# Side-chain changes in an antibody Fv against a HicA toxin

Our target was a bacterial HicA family toxin of a type II toxin-antitoxin system: MTGMPVITSKIMIEFLSSLGFKQKRHKGSHKFFRHPDGRTTTVPDHKGEDLGRGITNKILKDAEVTINDFINWR

The starting Fv, numbered sequentially along each chain, was: VH: EVQLVQSGAEVKKPGSSVKVSCKASGYTFTNIRIHWVRQAPGQGLEWIGEILVGSGNTKYNQKFKDRATLTVDKSTSTAYMELSSLRSEDTAVYYCARHDIMAPYFSLDVWGQGTLVTVSS VL: DIQMTQSPSSVSASVGDRVTITCKASQSVEDELAWYQQKPGKSPKLLIYKADNLQSGVPSRFSDSGSGTDFTLTISSLQPEDFATYFCQQYRKRPPTFGGGTKVEIK

Predicted starting complex, target first:
Amino acid sequence: MTGMPVITSKIMIEFLSSLGFKQKRHKGSHKFFRHPDGRTTTVPDHKGEDLGRGITNKILKDAEVTINDFINWR
Amino acid sequence: EVQLVQSGAEVKKPGSSVKVSCKASGYTFTNIRIHWVRQAPGQGLEWIGEILVGSGNTKYNQKFKDRATLTVDKSTSTAYMELSSLRSEDTAVYYCARHDIMAPYFSLDVWGQGTLVTVSS
Amino acid sequence: DIQMTQSPSSVSASVGDRVTITCKASQSVEDELAWYQQKPGKSPKLLIYKADNLQSGVPSRFSDSGSGTDFTLTISSLQPEDFATYFCQQYRKRPPTFGGGTKVEIK
């Protein structure tokens, strides 16, 4: 069985970009993203650090996609 | 062969409600929003709202917020739009349209054939 | 709401003509604008999304230009199947709003 992948802020940002999200504002260590269809999310960007499961789940919920959508993207 | 097939034309009296169906075929009914847009005779297009099929989450044009209800039935791959307290100015062709949320843009790339709703006394 | 003003409301043209339709937004929509074609008795059909991307299967004679508030749809050499009504649509802000349409008619 395939385990849950390690998800860094960099990989999450790459995934969001592949869906069409664009970075709009940088506020401290948090990057704000907007999709042309109005979805928004914020990603903590502590270069190379793993995202916690809670933050990961919130970002995926904001993007209206599932962990399986992320896994299939890789 | 991706299609959205809508229910047939309806004639309604003022003050009543109408529920229009929009059945998807030819693709998986996931990762999409269904939008509802209407067109009065000889007029332009007006957005009513949208529903995310996976969660049932909705957004409405403020104009319709108190009268429109969007729902989905995932087991039958069908979206519904109900409009209550009908008036003569609600006479229009009502369209459903697909929005693929996995795409890097907003577009309504597949449209239903339209459902004429006529409101007359 | 962002108001979309489309002009002209109609144009009479012949096969082979160059046709230009304009769309003006009441505030900037950046490049978040789409164009649709609608033939009588039919539902709208997507032509161009993100202001400069042709939908798959749309002929290259269709193009657009502009950004911000002013956009132009051009049909470089009108064909018989292009006689229809054309709508612009902004999707920068909810509600997405449409222009009033431009009917392209046989001269």
């Amino acid at each position: 069985m395939t385990g849950m992948p390690v998800i860094t802020s960099k990989i999450m940002i790459e995934f969001l970009s592949s869906l069409g999200f664009k970075q709009k504002r940088h506020k401290g260590s948090h990057k704000f993203f907007r999709h042309p269809d109005g979805r928004t999310t914020t990603v903590p960007d502590h270069k190379g650090e793993d995202l916690g499961r809670g933050i990961t789940n919130k970002i995926l919920k904001d993007a209206e996609v599932t962990i399986n959508d992320f896994i299939n993207w890789r | 062969e991706v299609q959205l097939v809508q229910s047939g034309a309806e004639v309604k009296k003022p003050g009543s409600s109408v529920k229009v169906s929009c059945k998807a075929s030819g693709y998986t009914f996931t990762n999409i929003r269904i939008h509802w847009v209407r067109q009065a005779p000889g007029q332009g297009l007006e957005w009513i709202g949208e529903i995310l099929v996976g969660s049932g989450n909705t957004k409405y044009n403020q104009k319709f917020k108190d009268r429109a209800t969007l729902t989905v039935d995932k087991s039958t791959s069908t979206a519904y739009m109900e409009l209550s307290s009908l008036r003569s100015e609600d006479t229009a062709v009502y369209y459903c349209a697909r929005h693929d949320i996995m795409a890097p843009y907003f577009s309504l790339d597949v449209w239903g054939q339209g459902t004429l709703v006529t409101v007359s006394s | 709401d962002i108001q979309m003003t489309q002009s002209p409301s109609s144009v009479s043209a012949s096969v082979g003509d160059r046709v230009t339709i304009t769309c003006k937004a009441s505030q900037s929509v950046e490049d978040e604008l789409a164009w649709y074609q609608q033939k009588p008795g039919k539902s709208p059909k997507l032509l161009i999304y993100k202001a400069d991307n042709l939908q798959s299967g749309v002929p290259s004679r269709f193009s657009d230009s502009g950004s911000g508030t002013d956009f132009t749809l051009t049909i470089s050499s009108l064909q018989p199947e292009d006689f229809a009504t054309y709508f612009c649509q902004q999707y920068r802000k909810r509600p997405p709003t449409f222009g009033g349409g431009t009917k392209v008619e046989i001269k």

All structures and binding effects here were predicted by computation, and none was measured.

## 1. VH R33Y

We began in CDR-H1, where VH Arg33 formed a salt bridge with target Glu64, close to the like charge of target Arg39. The R33Y mutant was predicted to engage the target less strongly than the starting design, our reference. Tyrosine hydrogen-bonded to Glu64, and VH Met102 lost its contact with target Asp69. The salt bridge was probably worth more than any relief from repulsion.

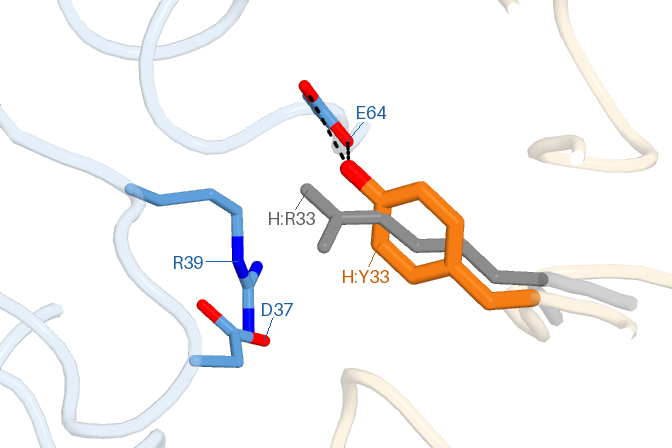
VH R33Y, with the old side chain gray, the new one orange, and target Asp37, Arg39 and Glu64 blue. Only one of the repeated predictions is pictured each time, with dashes for its possible hydrogen bonds; the text follows the consensus of the predictions, so the two can differ.

## 2. VH H99Y

In CDR-H3, VH His99 lay against target Asp37 and hydrogen-bonded to it. With H99Y, predicted affinity diminished versus the reference. The mutant could not be placed reliably, but the longer tyrosine may have been unable to reproduce histidine's bonding geometry.

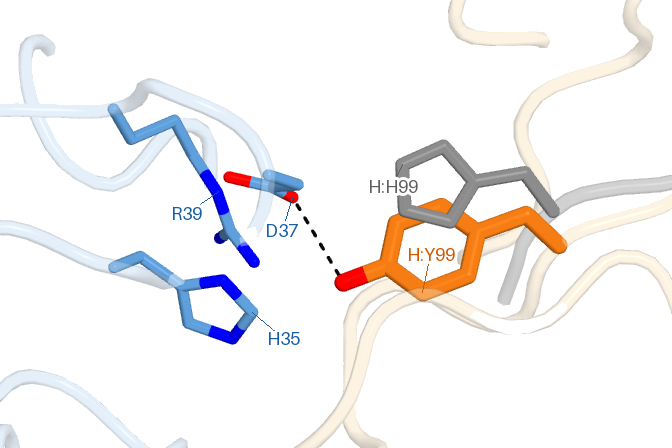
VH H99Y beside target His35, Asp37 and Arg39.

## 3. VH P104L

VH Pro104, also in CDR-H3, only grazed target Leu19, Gly20, His35 and Pro36. What P104L did to computed binding was weaken it greatly. No dependable pose emerged. Such light contacts hardly explained the loss; perhaps proline's rigid ring held the loop in shape.

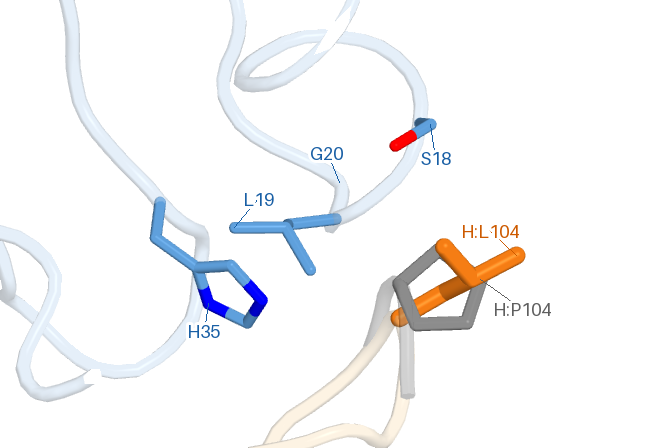
VH P104L near target Leu19, Gly20 and His35.

## 4. VH Y105F

Next door, VH Tyr105 brushed target His35 and Pro36. For the Fv carrying Y105F, modelled association was about on par with the reference, which we kept. Phenylalanine made the same faint contacts, suggesting that the hydroxyl contributed little.

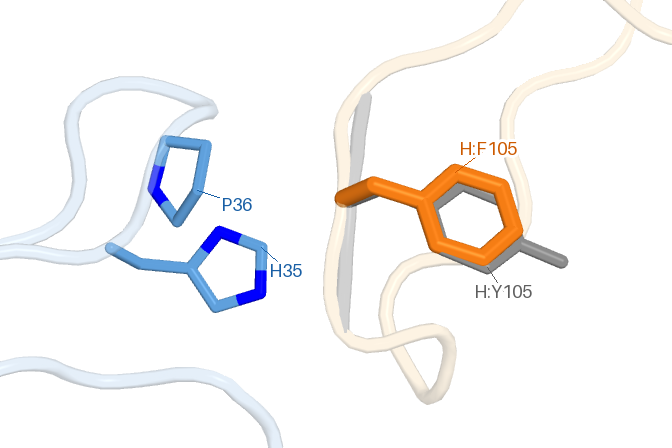
VH Y105F with target His35 and Pro36.

## 5. VH F106L

The ring of VH Phe106 in CDR-H3 rested on Asp37, in a target loop. So, F106L versus the reference: the mutant was predicted to bind far more weakly. Its placement was uncertain, but a smaller, branched leucine plausibly could not replace that flat surface.

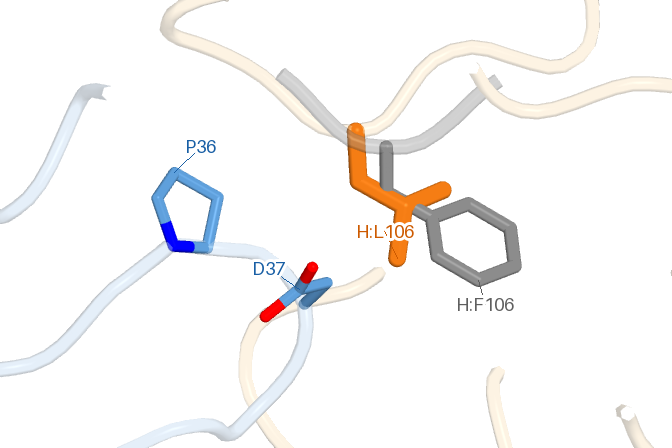
VH F106L beside target Pro36 and Asp37.

## 6. VH R33K and VH F106N

Here two changes came together, at VH Arg33, which paired with target Glu64, and VH Phe106, which covered target Asp37. The mutant was computed to engage the target far less strongly than the reference did. Its contacts were unresolved. Lysine kept the charge with less reach, while asparagine gave up the ring, and either could have mattered.

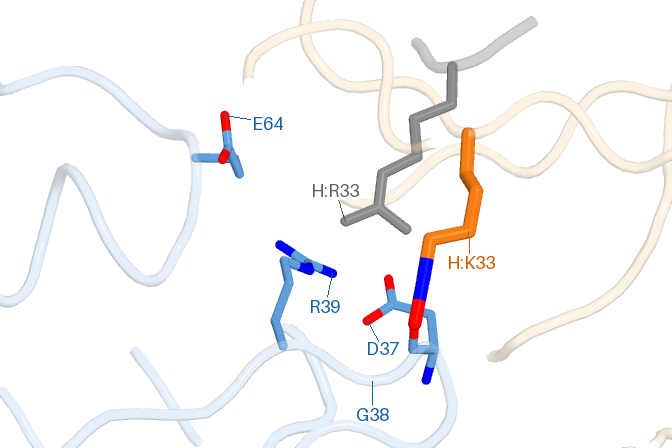
VH R33K with target Asp37, Arg39 and Glu64.

## 7. VH F106R

This change put a positive charge where VH Phe106 had met the acidic target Asp37. The verdict on F106R was diminished predicted affinity versus the reference. The loss was smaller than with leucine, though the pose was again unreliable. Arginine's flat, charged tip may have partly compensated for the missing ring.

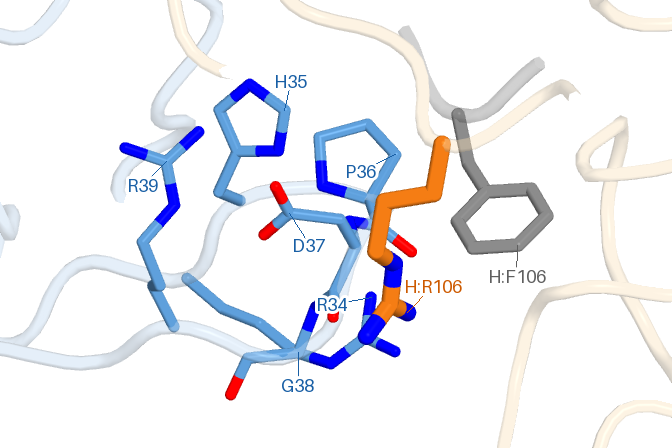
VH F106R laid onto the reference pose, with target Arg34 through Arg39.

## 8. VH L52K and VH H99K

Lysines replaced VH Leu52, which leaned on target Glu64 from CDR-H2, and VH His99, the partner of target Asp37. What the pair did to modelled binding was weaken it sharply. With no trustworthy structure, we could only infer that opposite charge was not enough near these acids. Neither change could be blamed individually.

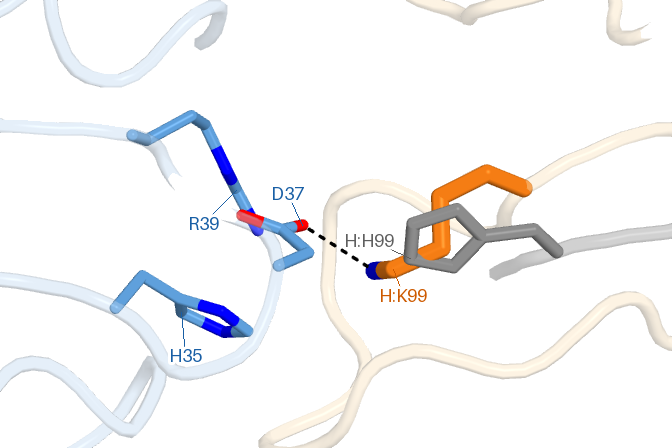
VH H99K near target His35, Asp37 and Arg39.

## 9. VH P104Y

We returned to VH Pro104, lightly touching the target around Leu19 and His35. For the Fv carrying P104Y, predicted association was disfavored relative to the reference. Tyrosine had no well-defined placement. It cost less than leucine had, but both results fitted a role for proline in shaping the loop.

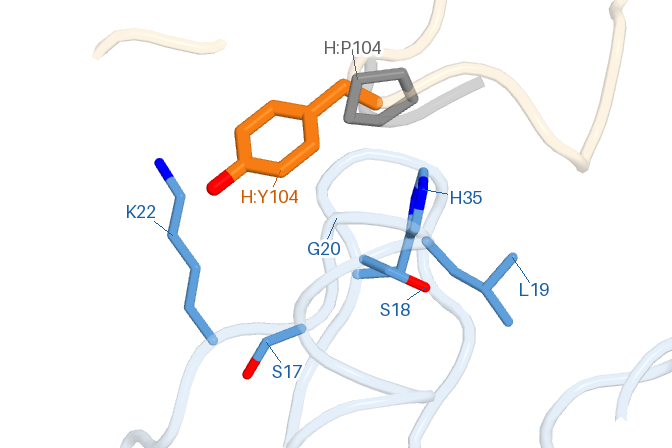
VH P104Y with target Leu19, Gly20, Lys22 and His35.

## 10. VH L52N

VH Leu52 presented a hydrocarbon surface to the charged target Glu64. So, L52N versus the reference: the mutant was predicted to bind more tightly, and it became the new reference. Asparagine hydrogen-bonded to Glu64, and its small amide probably suited the carboxylate better than leucine had.

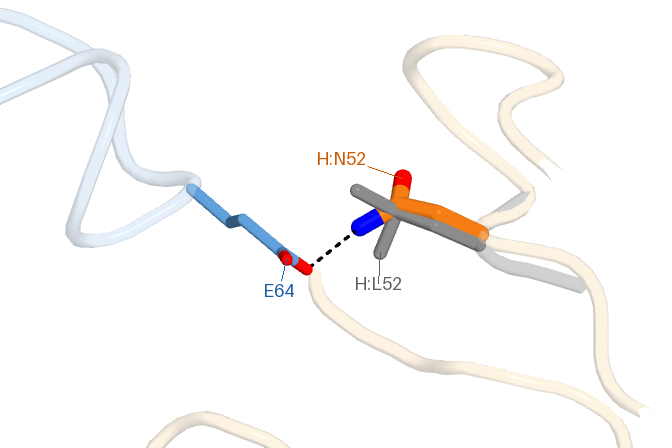
VH L52N beside target Glu64.

## 11. VH I101N and VH Y105R

In CDR-H3, VH Ile101 sat against target Glu64 and made a backbone hydrogen bond to target Arg39, while VH Tyr105 skimmed target His35 and Pro36. The double mutant was predicted to engage the target much less strongly than the reference did. Its geometry remained uncertain. Lost isoleucine packing or the added charge could have been responsible.

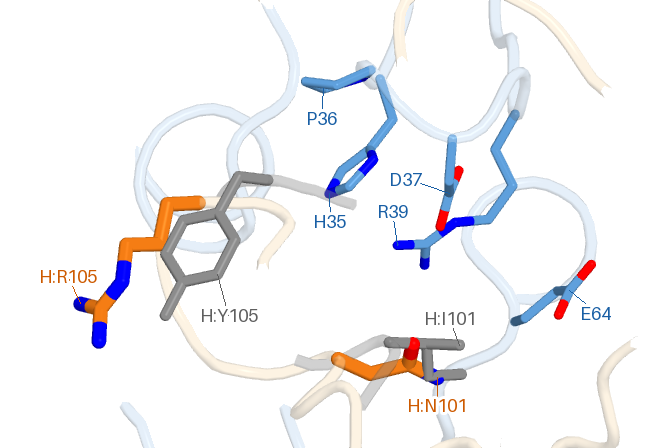
VH I101N and VH Y105R with target His35, Pro36, Arg39 and Glu64.

## 12. VH N52K and VH P104Y

These changes replaced VH Asn52, hydrogen-bonded to target Glu64, and VH Pro104, with its glancing contacts around target His35. Computed affinity diminished greatly versus the reference. No contacts could be assigned with confidence. P104Y alone had cost less in the earlier reference, hinting that lysine added to the damage.

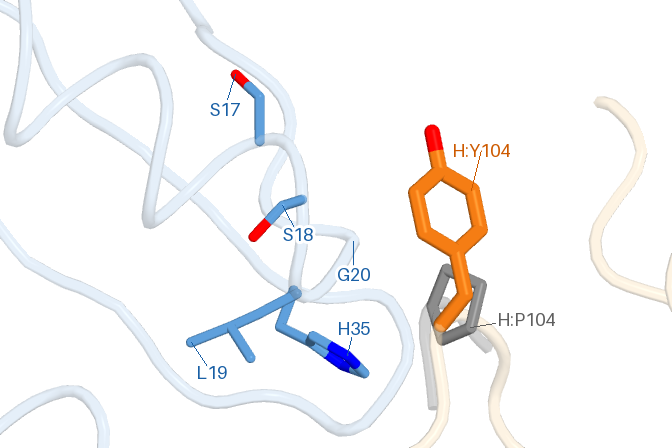
VH P104Y near target Ser18, Leu19, Gly20 and His35.

## 13. VH N31H

From CDR-H1, VH Asn31 hydrogen-bonded to Asp69 in a target helix. What N31H did to predicted binding was leave it about as it was, so the reference stood. Histidine kept the bond and also nestled against Asp69, while VH Met102 lost its contact there. The two effects may have cancelled.

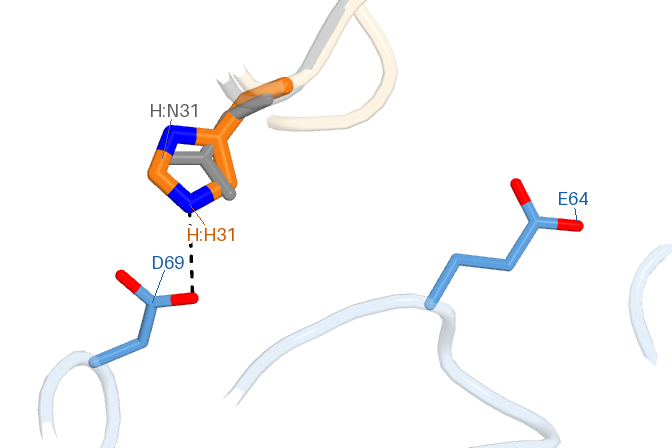
VH N31H with target Glu64 and Asp69.

## 14. VL Y91L

Over in CDR-L3, VL Tyr91 lay against target Pro36. For the Fv carrying Y91L, modelled association was favored over the reference, and the change was carried forward. Leucine only just reached Pro36, and VH Met102 lost its packing against target Asp69, so the contacts did not explain the gain.

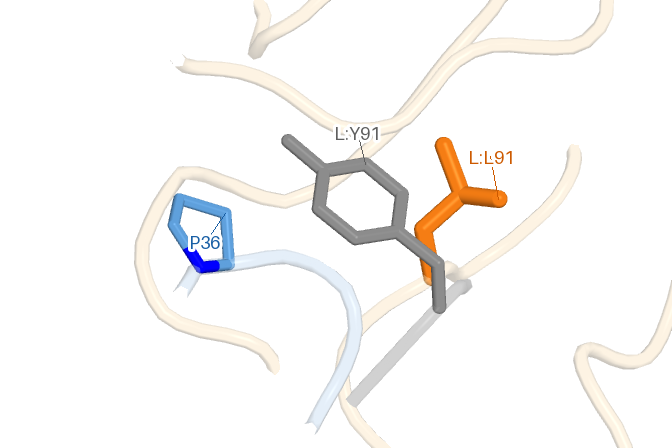
VL Y91L beside target Pro36.

## 15. VH S55N and VL P96L

Neither VH Ser55 in CDR-H2 nor VL Pro96 in CDR-L3 touched the target consistently. So, this pair versus the reference: the mutant was predicted to bind more tightly, and both changes were kept. VH Asn55 grazed target Glu64, VL Leu96 made no lasting contact, and VL Glu32 lost its salt bridge to target Arg34. These contacts offered no clear explanation, and neither change could claim the credit alone.

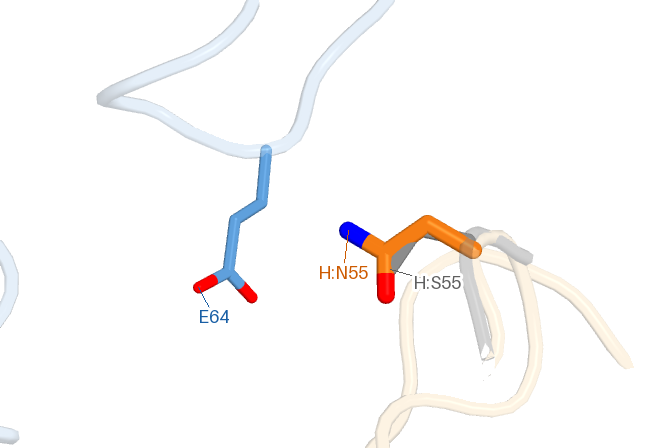
VH S55N near target Glu64.

## 16. VH N52R

VH Asn52 still offered target Glu64 a hydrogen bond. The N52R mutant was predicted to engage the target less strongly than the reference did, so asparagine stayed. Arginine lay along Glu64, formed a salt bridge with it and hydrogen-bonded to its backbone, but VH Asn31 lost its bond to target Asp69. Accommodating the long side chain may have cost more than the new contacts returned.

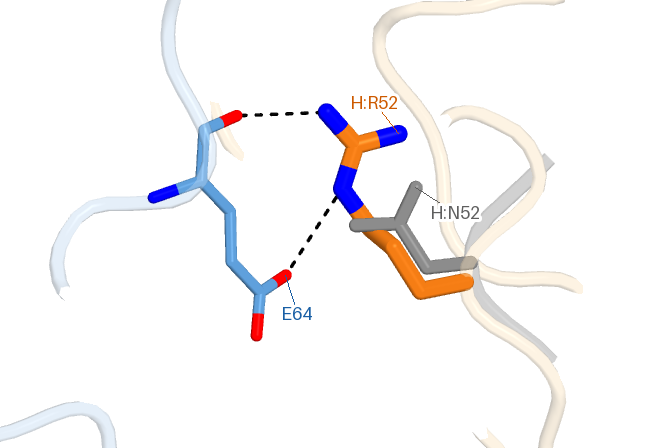
VH N52R with target Glu64.

## What the predictions favored

The best design combined VH L52N, VH S55N, VL Y91L and VL P96L, and was predicted to bind far better than the start: VH: EVQLVQSGAEVKKPGSSVKVSCKASGYTFTNIRIHWVRQAPGQGLEWIGEINVGNGNTKYNQKFKDRATLTVDKSTSTAYMELSSLRSEDTAVYYCARHDIMAPYFSLDVWGQGTLVTVSS VL: DIQMTQSPSSVSASVGDRVTITCKASQSVEDELAWYQQKPGKSPKLLIYKADNLQSGVPSRFSDSGSGTDFTLTISSLQPEDFATYFCQQLRKRPLTFGGGTKVEIK

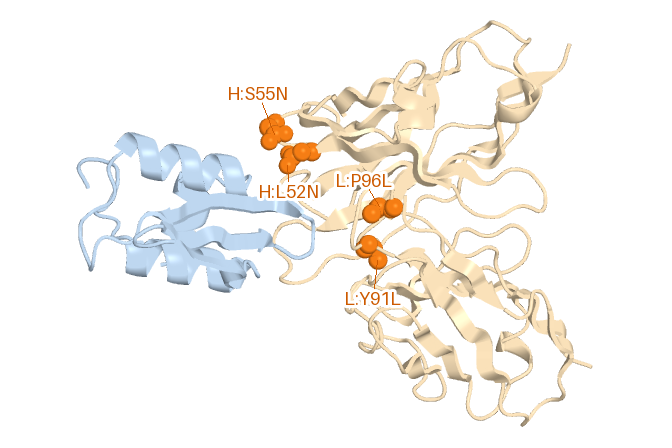
The final complex, with the target pale blue, the Fv pale orange and the changed side chains as orange spheres.

Much of the modelled interface lay along target Arg34 to Arg39. There the predictions favored histidine at VH 99 to hydrogen-bond with Asp37, phenylalanine at VH 106 to cover Pro36 and Asp37, and proline at VH 104, probably for loop shape. VH Ile101, VH Ala103, VL Arg92 and VL Arg94 added hydrogen bonds involving backbone atoms, while VH Met102 rested on target Leu19 and Val65.

Around target Glu64, the predictions favored arginine at VH 33 for the salt bridge and a small, neutral hydrogen-bond donor at VH 52. They preferred leucine to tyrosine at VL 91, and tolerated histidine at VH 31 and phenylalanine at VH 105. They argued against replacing the rings at VH 99, 104 and 106, and against adding lysine or arginine merely because a target acid lay nearby.